Engineer: The target is the major sperm protein of Meloidogyne: MESLSISPTIARCLSEGDHFYISIRNEGETRFAFKIKISNTAYYKVSENYGFVNPTSTKIIGILRLNGRPGNTKLCVCFATTQPNETQTPNSIIPQGSDGEFYKLIILKAVPHFEQNNALSNSVSDD

The starting nanobody, numbered sequentially rather than by an antibody scheme, is: DVQLVESGGGLVQPGGSLRLSCAASESIFSIDLMAWYRQGPGEQRELVAVIKDPGRTLYADSVKGRFTISRDNAKNMVYLLMSNLRPEDTAVYYCNRLIPGPWGQGTQVTVSS

Modelled complex:
């Protein structure tokens, strides 16, 4: 099944604070409900914890990294198939404690600013 | 918290253009992904465009090639230039962070058929 992808699979950000996004791309004909799970919510907020991604659509999820310790955090996007005319909310379809029908994983890598010599194009380049 | 004030909406004929403006507080503007959303009658609010400082942009498929998001960090402004407007673009347009804070009143765009 098939045409559902997330990007990036590794997202780098500044541990002192950062804003970035991930994409859930649905190139297929199936509508999915999704749920975002993060292994360490003390340092991250997301724009949408639950939602749908329609056929032939892309869902953009904003992520805020709060100031905190550098390190890696797992972000899991859990999915369940749904009908086009589904009336239940996504959190009813993928209830608390459930991983849905399948999931995809993103690693959030928070690094300190001084360890980014030049390369993270997604980082702030200030004056 | 951040106060966001949208303006520039109006009534326009199909094929016309409008430029929306969003005034945002200085303290948040410099670090945030900023976005335009819209909500048509009886519909859910949907993302239209996103801009990252410095100038990386994304668009909903329905508006690609017709809409342009931009920002002026010196003025704490975000803009949405809408061209070749269609009746389905009729909506209240809202500016916010990509991770939304409180919503403003929005600005109505009406494209008469």

Analyst: Every structure here, and every verdict on binding, is computed rather than measured.

Engineer: How does L98Y in the nanobody look for binding?

Analyst: Poor; predicted binding deteriorates. L98 in CDR3 rests against target G62, and the tyrosine variant has no reliable pose. Glycine lets a side chain come close to the target backbone, where a bulky ring may not fit.

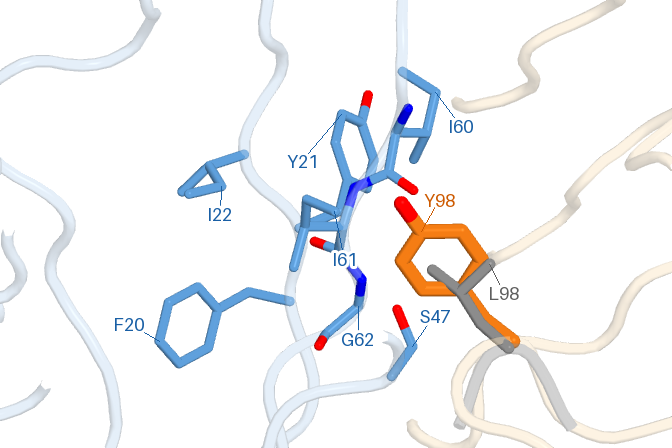
L98Y overlaid on the earlier pose near target I60 and G62, with the old side chain gray, the new one orange and target residues blue. Only one of the repeated predictions is pictured each time, with dashes for its possible hydrogen bonds; the discussion ignores those that don't recur across predictions.

Engineer: Is L58V better, worse, or the same as the current lead?

Analyst: About the same, by prediction. Valine at this CDR2 position keeps leucine's contacts with target Y21 and I60, so a smaller hydrophobic side chain seems sufficient. The starting design remains the current lead.

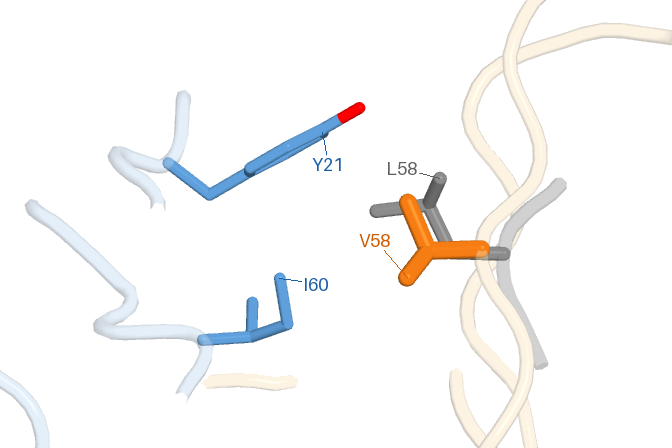
L58V beside target Y21 and I60.

Engineer: Can I order D32N+R56D+L58D without worrying about losing binding?

Analyst: No, binding is expected to drop. In the current lead, D32 hydrogen-bonds to target H19, L58 covers target Y21 and I60, and R56 has no lasting contact. The variant's placement is uncertain. A charge on that hydrophobic patch could be costly, but the mutations aren't separated.

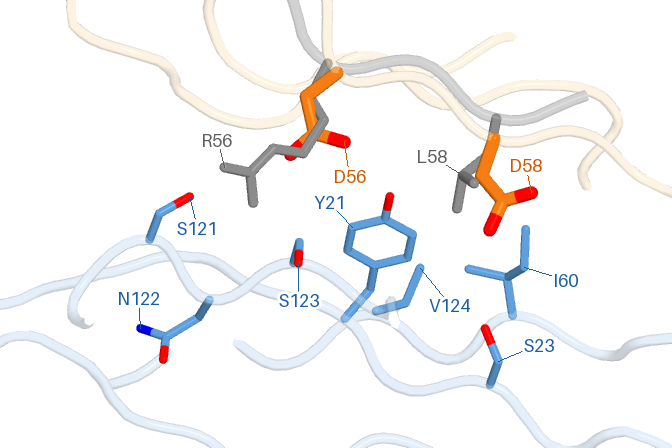
L58D and R56D with target Y21, S23 and I60.

Engineer: How does I31M compare with the current lead in affinity?

Analyst: It matches closely in predicted affinity and isn't kept. I31 in CDR1 only grazes target H19, so there may be little to lose, though the variant's pose is unsettled.

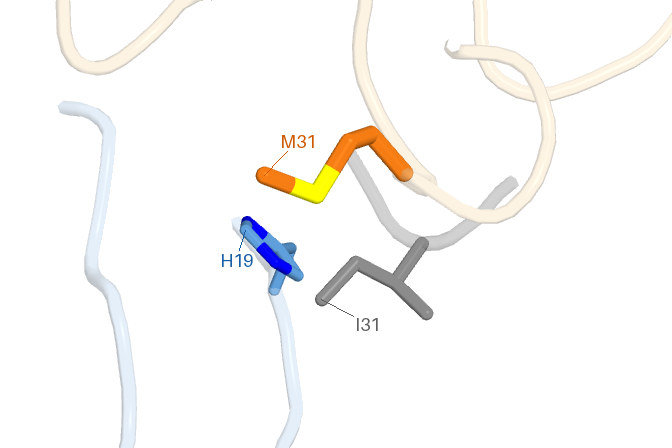
I31M beside target H19.

Engineer: Estimate whether K52R+R56Y improves, impairs, or maintains binding.

Analyst: It likely impairs binding, going by the prediction. K52 in CDR2 hydrogen-bonds to the backbone of target H19, while R56 has no regular partner. Arginine's broader tip might fit less well, but with two mutations and no dependable pose, that is conjecture.

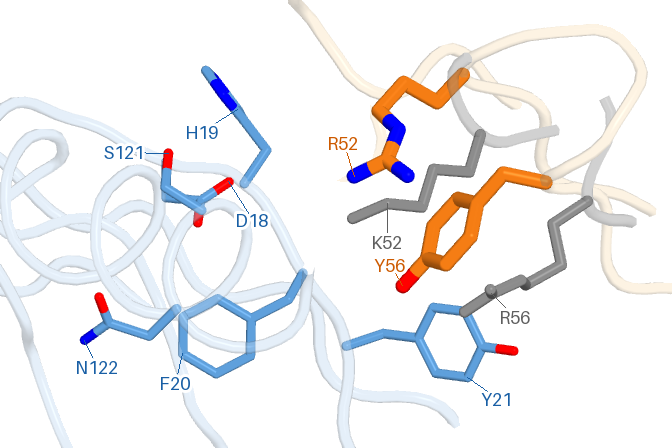
K52R and R56Y with target D18, H19 and Y21.

Engineer: Does R56A+L98H+I99F improve binding, or is it a liability?

Analyst: It's a predicted liability. Binder L98 and I99 both meet target G62, and I99 also reaches target V46, S47, I63 and L64. The variant can't be placed with confidence. Rigid rings may suit this patch less than aliphatic side chains, though R56A could contribute.

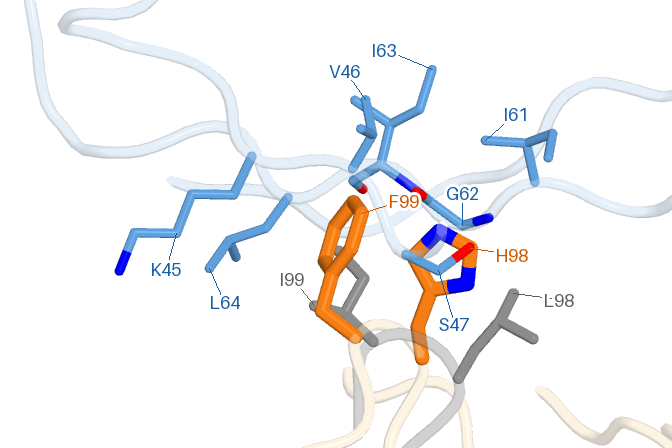
L98H and I99F overlaid on the earlier pose near target V46, G62 and L64.

Engineer: How does I31T+G55S look for binding?

Analyst: Promising: predicted binding improves, making this the current lead. Direct contacts don't explain it, since T31 still just brushes target H19 and S55, like the glycine, has no stable contact.

The nanobody shifts, however. Its R97 and L98 gain backbone hydrogen bonds to target H19, while D32 loses its bond there. P100 replaces I99 against target V46, and L98 leaves target G62. Neither mutation can be credited alone.

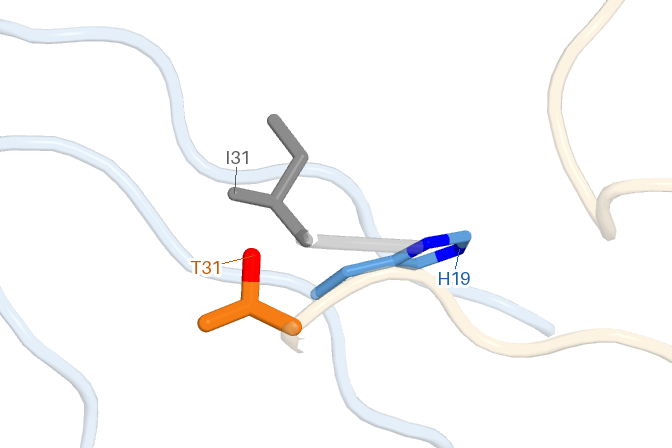
I31T beside target H19.

Engineer: Is M34L better, worse, or the same as the current lead?

Analyst: Worse, as computed. Neither side chain at this CDR1 position consistently touches the target, so contacts offer no explanation. The position usually faces a nanobody's core and may support the loop.

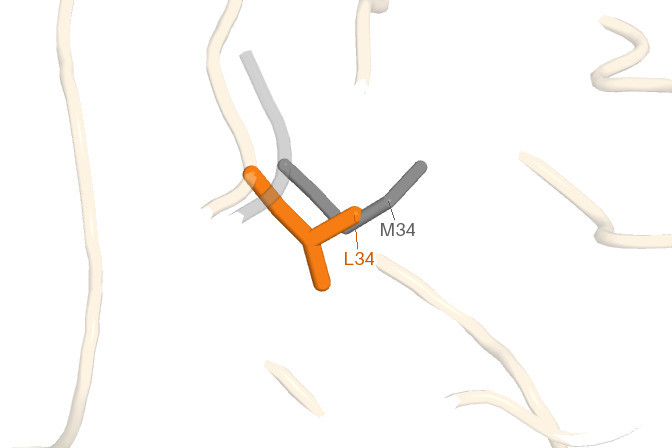
M34L, with no target residue close enough to draw.

Engineer: Can I order R56N+L58F without losing binding?

Analyst: Yes, binding is predicted to hold steady, though the pair isn't carried forward. Binder F58 lies on target T58 and I60 instead of Y21 and I60, and N56 skims target Y21. The pose moves: CDR3 gains packing on target S47 and G62 but loses two backbone hydrogen bonds to H19 and P100's contact with V46. These changes may cancel out.

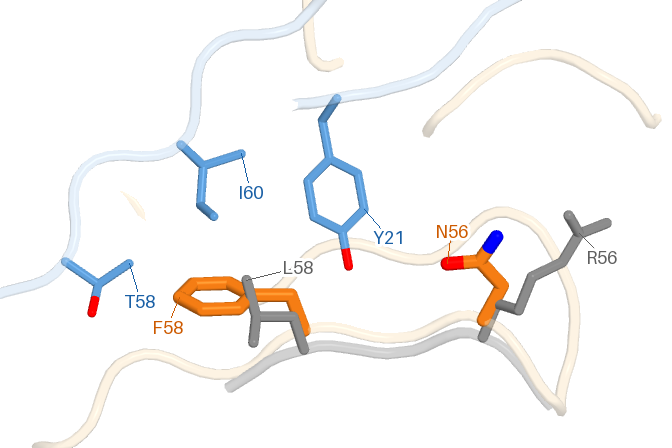
R56N and L58F with target Y21, T58 and I60.

Engineer: How does L98F+I99L compare with the current lead in affinity?

Analyst: It falls far short in predicted affinity. L98 was making a backbone hydrogen bond to target H19, with I99 against target L64, and now no trustworthy pose emerges. Both replacements are hydrophobic, which suggests that shape matters here too.

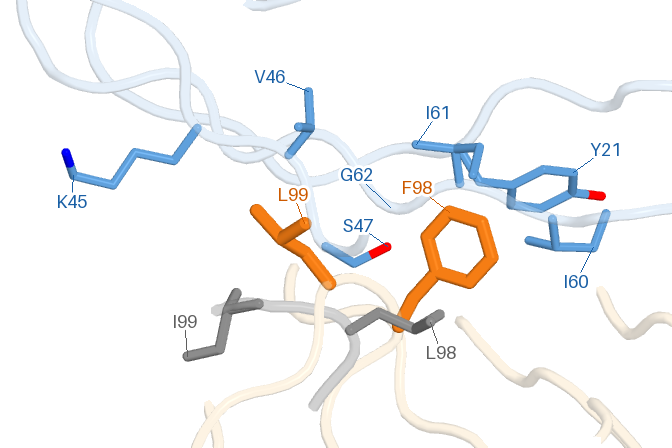
L98F and I99L overlaid on the earlier pose near target V46, S47 and G62.

Engineer: Estimate whether L33D+L58I+P100L improves, impairs, or maintains binding.

Analyst: It's expected to impair binding severely. In the current lead, L33 covers target H19, F20 and Y21, L58 meets target Y21 and I60, and P100 touches target V46. The variant's pose is unresolved. Burying aspartate against that aromatic stretch is a plausible cost, as is losing proline's rigidity.

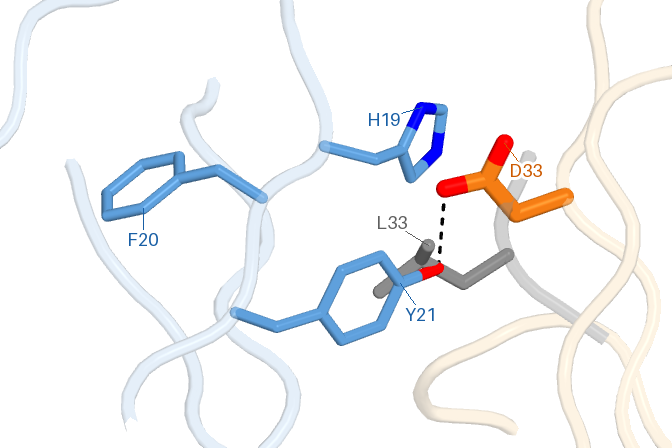
L33D with target H19, F20 and Y21.

Engineer: Does L33Y+L58Q+L98F improve binding, or is it a liability?

Analyst: It's a major liability in the prediction. Three interface leucines change, including both that rest on target Y21, and no clear pose results. The rings may crowd the interface, and glutamine may cover target I60 poorly, but their shares are unknown.

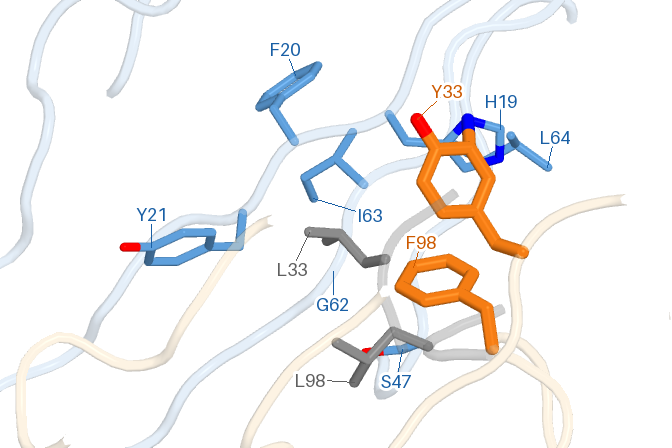
L33Y and L98F with target H19, F20, Y21 and G62.

Engineer: How does K52N look for binding?

Analyst: Poor; modelled binding weakens. K52 forms a salt bridge with target D18 and a hydrogen bond to the H19 backbone. The new pose is uncertain, but asparagine is neutral and probably too short to do either job.

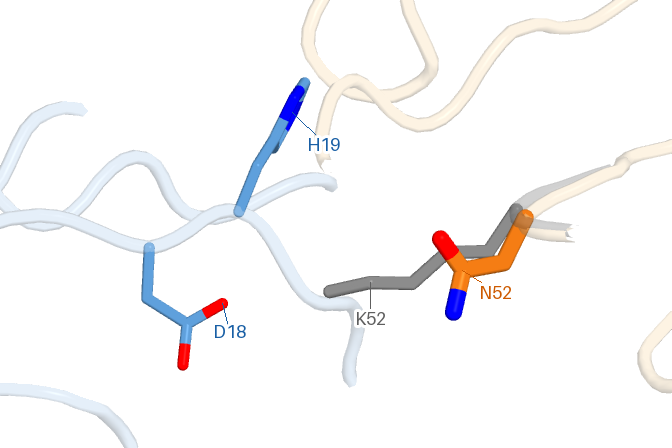
K52N overlaid on the earlier pose beside target D18 and H19.

Engineer: Is M34L+T57Y+L58F better, worse, or the same as the current lead?

Analyst: Better, by prediction, and all three are carried forward. Y57 makes a backbone hydrogen bond to target Y21, where T57 had no persistent contact. Binder F58 trades target Y21 for T58 while keeping I60, and L34 stays off the interface.

As the pose adjusts, T31 pairs backbone to backbone with target H19 and L98 regains target G62. R97 loses its bond to target H19, and P100 leaves target V46. M34L hurt alone and L58F was in a neutral pair, so T57Y or the combination may be responsible.

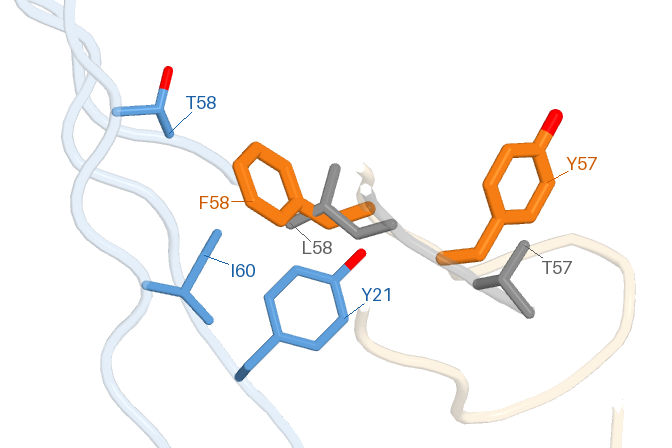
T57Y and L58F with target Y21, T58 and I60.

Engineer: Can I order T31D+I99Y+P100A without losing binding?

Analyst: No, predicted binding drops sharply. T31 sits against target D18, I99 against target L64 and P100 against target S47, while the variant has no convincing pose. Aspartate could repel D18, and the other mutations could distort CDR3.

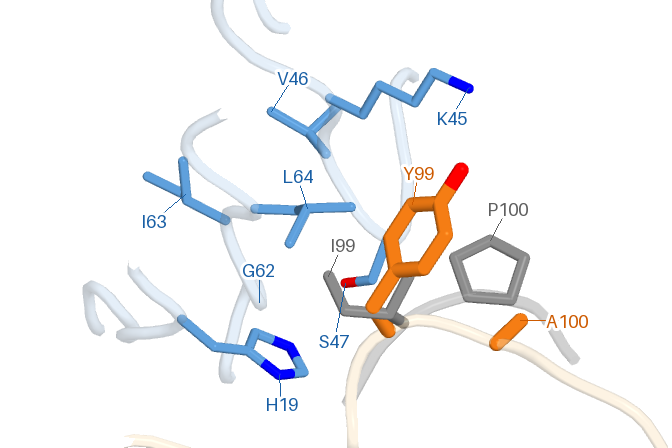
I99Y and P100A with target V46, S47 and L64.

Engineer: How does R56K+I99V compare with the current lead in affinity?

Analyst: It falls short, as modelled. Lysine brushes target Y21 just as arginine does, while V99 touches target H19 rather than L64. The shorter side chain may lack the reach, although R56K isn't ruled out.

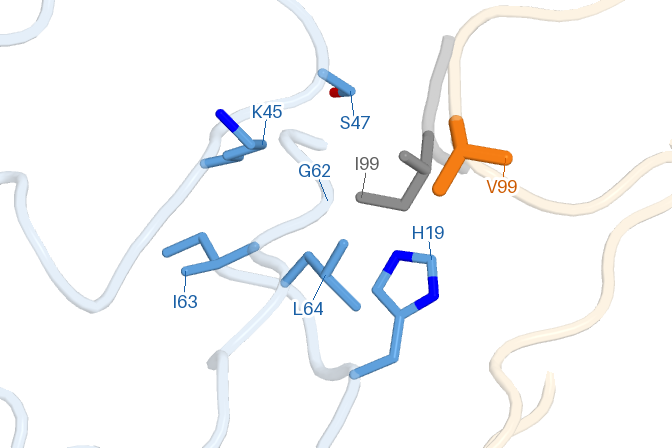
I99V with target H19, G62 and L64.

Engineer: Estimate whether R56I improves, impairs, or maintains binding.

Analyst: It's predicted to impair binding greatly. Isoleucine packs against target Y21, which arginine only grazed, but the nanobody moves. T31 loses its backbone pairing with target H19 and L98 leaves target I60, while R97 regains its bond to target H19 and P100 returns to target V46. Extra local packing may come at the expense of the overall fit.

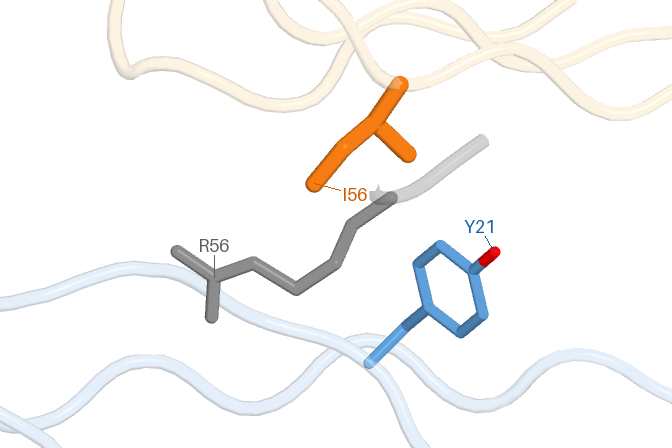
R56I beside target Y21.

Engineer: Does Y57R+I99H improve binding, or is it a liability?

Analyst: It's a liability for computed binding. R57 keeps the backbone hydrogen bond to target Y21. H99 exchanges target L64 for H19, V46, S47 and G62, and hydrogen-bonds to the S47 backbone. Those gains don't explain a decline; losing L64, burying a polar ring or removing the tyrosine might.

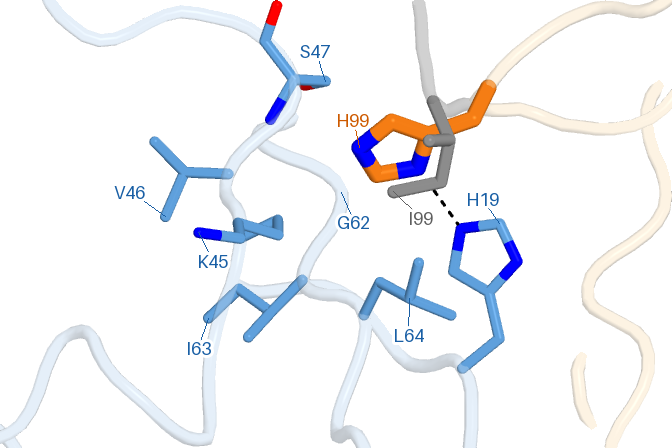
I99H with target H19, V46, S47, G62 and L64.

Engineer: How does I28L look for binding?

Analyst: Promising: predicted binding improves, and the mutation is kept. Neither side chain at this CDR1 position holds a target contact, yet I99 gains a backbone hydrogen bond to target H19 and packing on target V46 and G62. The effect is presumably indirect, perhaps through how the loops settle.

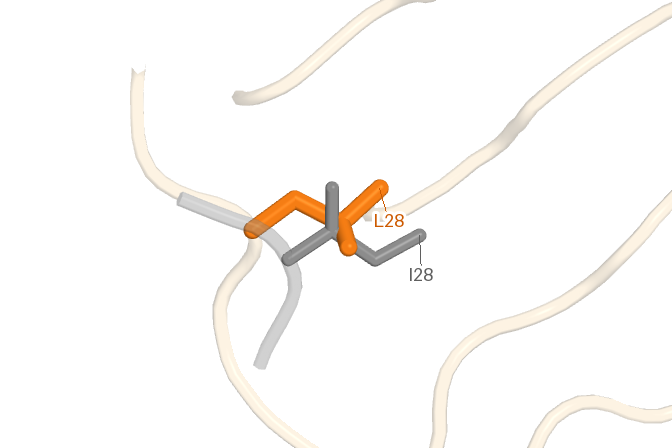
I28L, with no target residue near enough to show.

Engineer: Which design is best overall?

Analyst: The one carrying I28L+I31T+M34L+G55S+T57Y+L58F. It is predicted to bind far better than the start, with moderate confidence in its interface: DVQLVESGGGLVQPGGSLRLSCAASESLFSTDLLAWYRQGPGEQRELVAVIKDPSRYFYADSVKGRFTISRDNAKNMVYLLMSNLRPEDTAVYYCNRLIPGPWGQGTQVTVSS

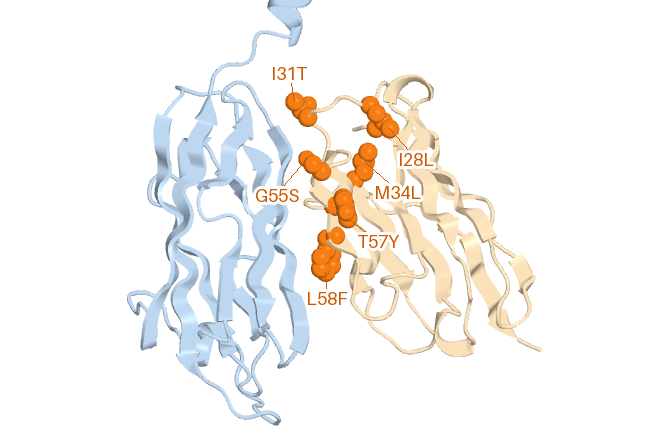
The final complex, with the target pale blue, the binder pale orange and side chains that differ from the start as orange spheres.

Engineer: What does this target want from a binder?

Analyst: The predictions favor backbone hydrogen bonds along the target's D18 to Y21 strand, with hydrophobic packing alongside. Binder T31 and I99 bond to target H19, Y57 bonds to target Y21, and K52 supplies a long, positive side chain for target D18.

For packing, they favor leucine at binder position 33 over target H19 to Y21, leucine at 98 against target G62, and isoleucine at 99 across target K45 to S47 and G62 to L64. Binder position 58 accommodates leucine, valine or phenylalanine beside target I60. Positions outside the interface, such as 28, can matter too.

They disfavor asparagine at binder position 52 and isoleucine at 56. Every variant replacing L33, L98 or I99, or making binder position 58 polar, also fares worse, though mostly alongside other mutations. The safer predicted course is to keep 33, 98 and 99 as they are and avoid rings or charges there.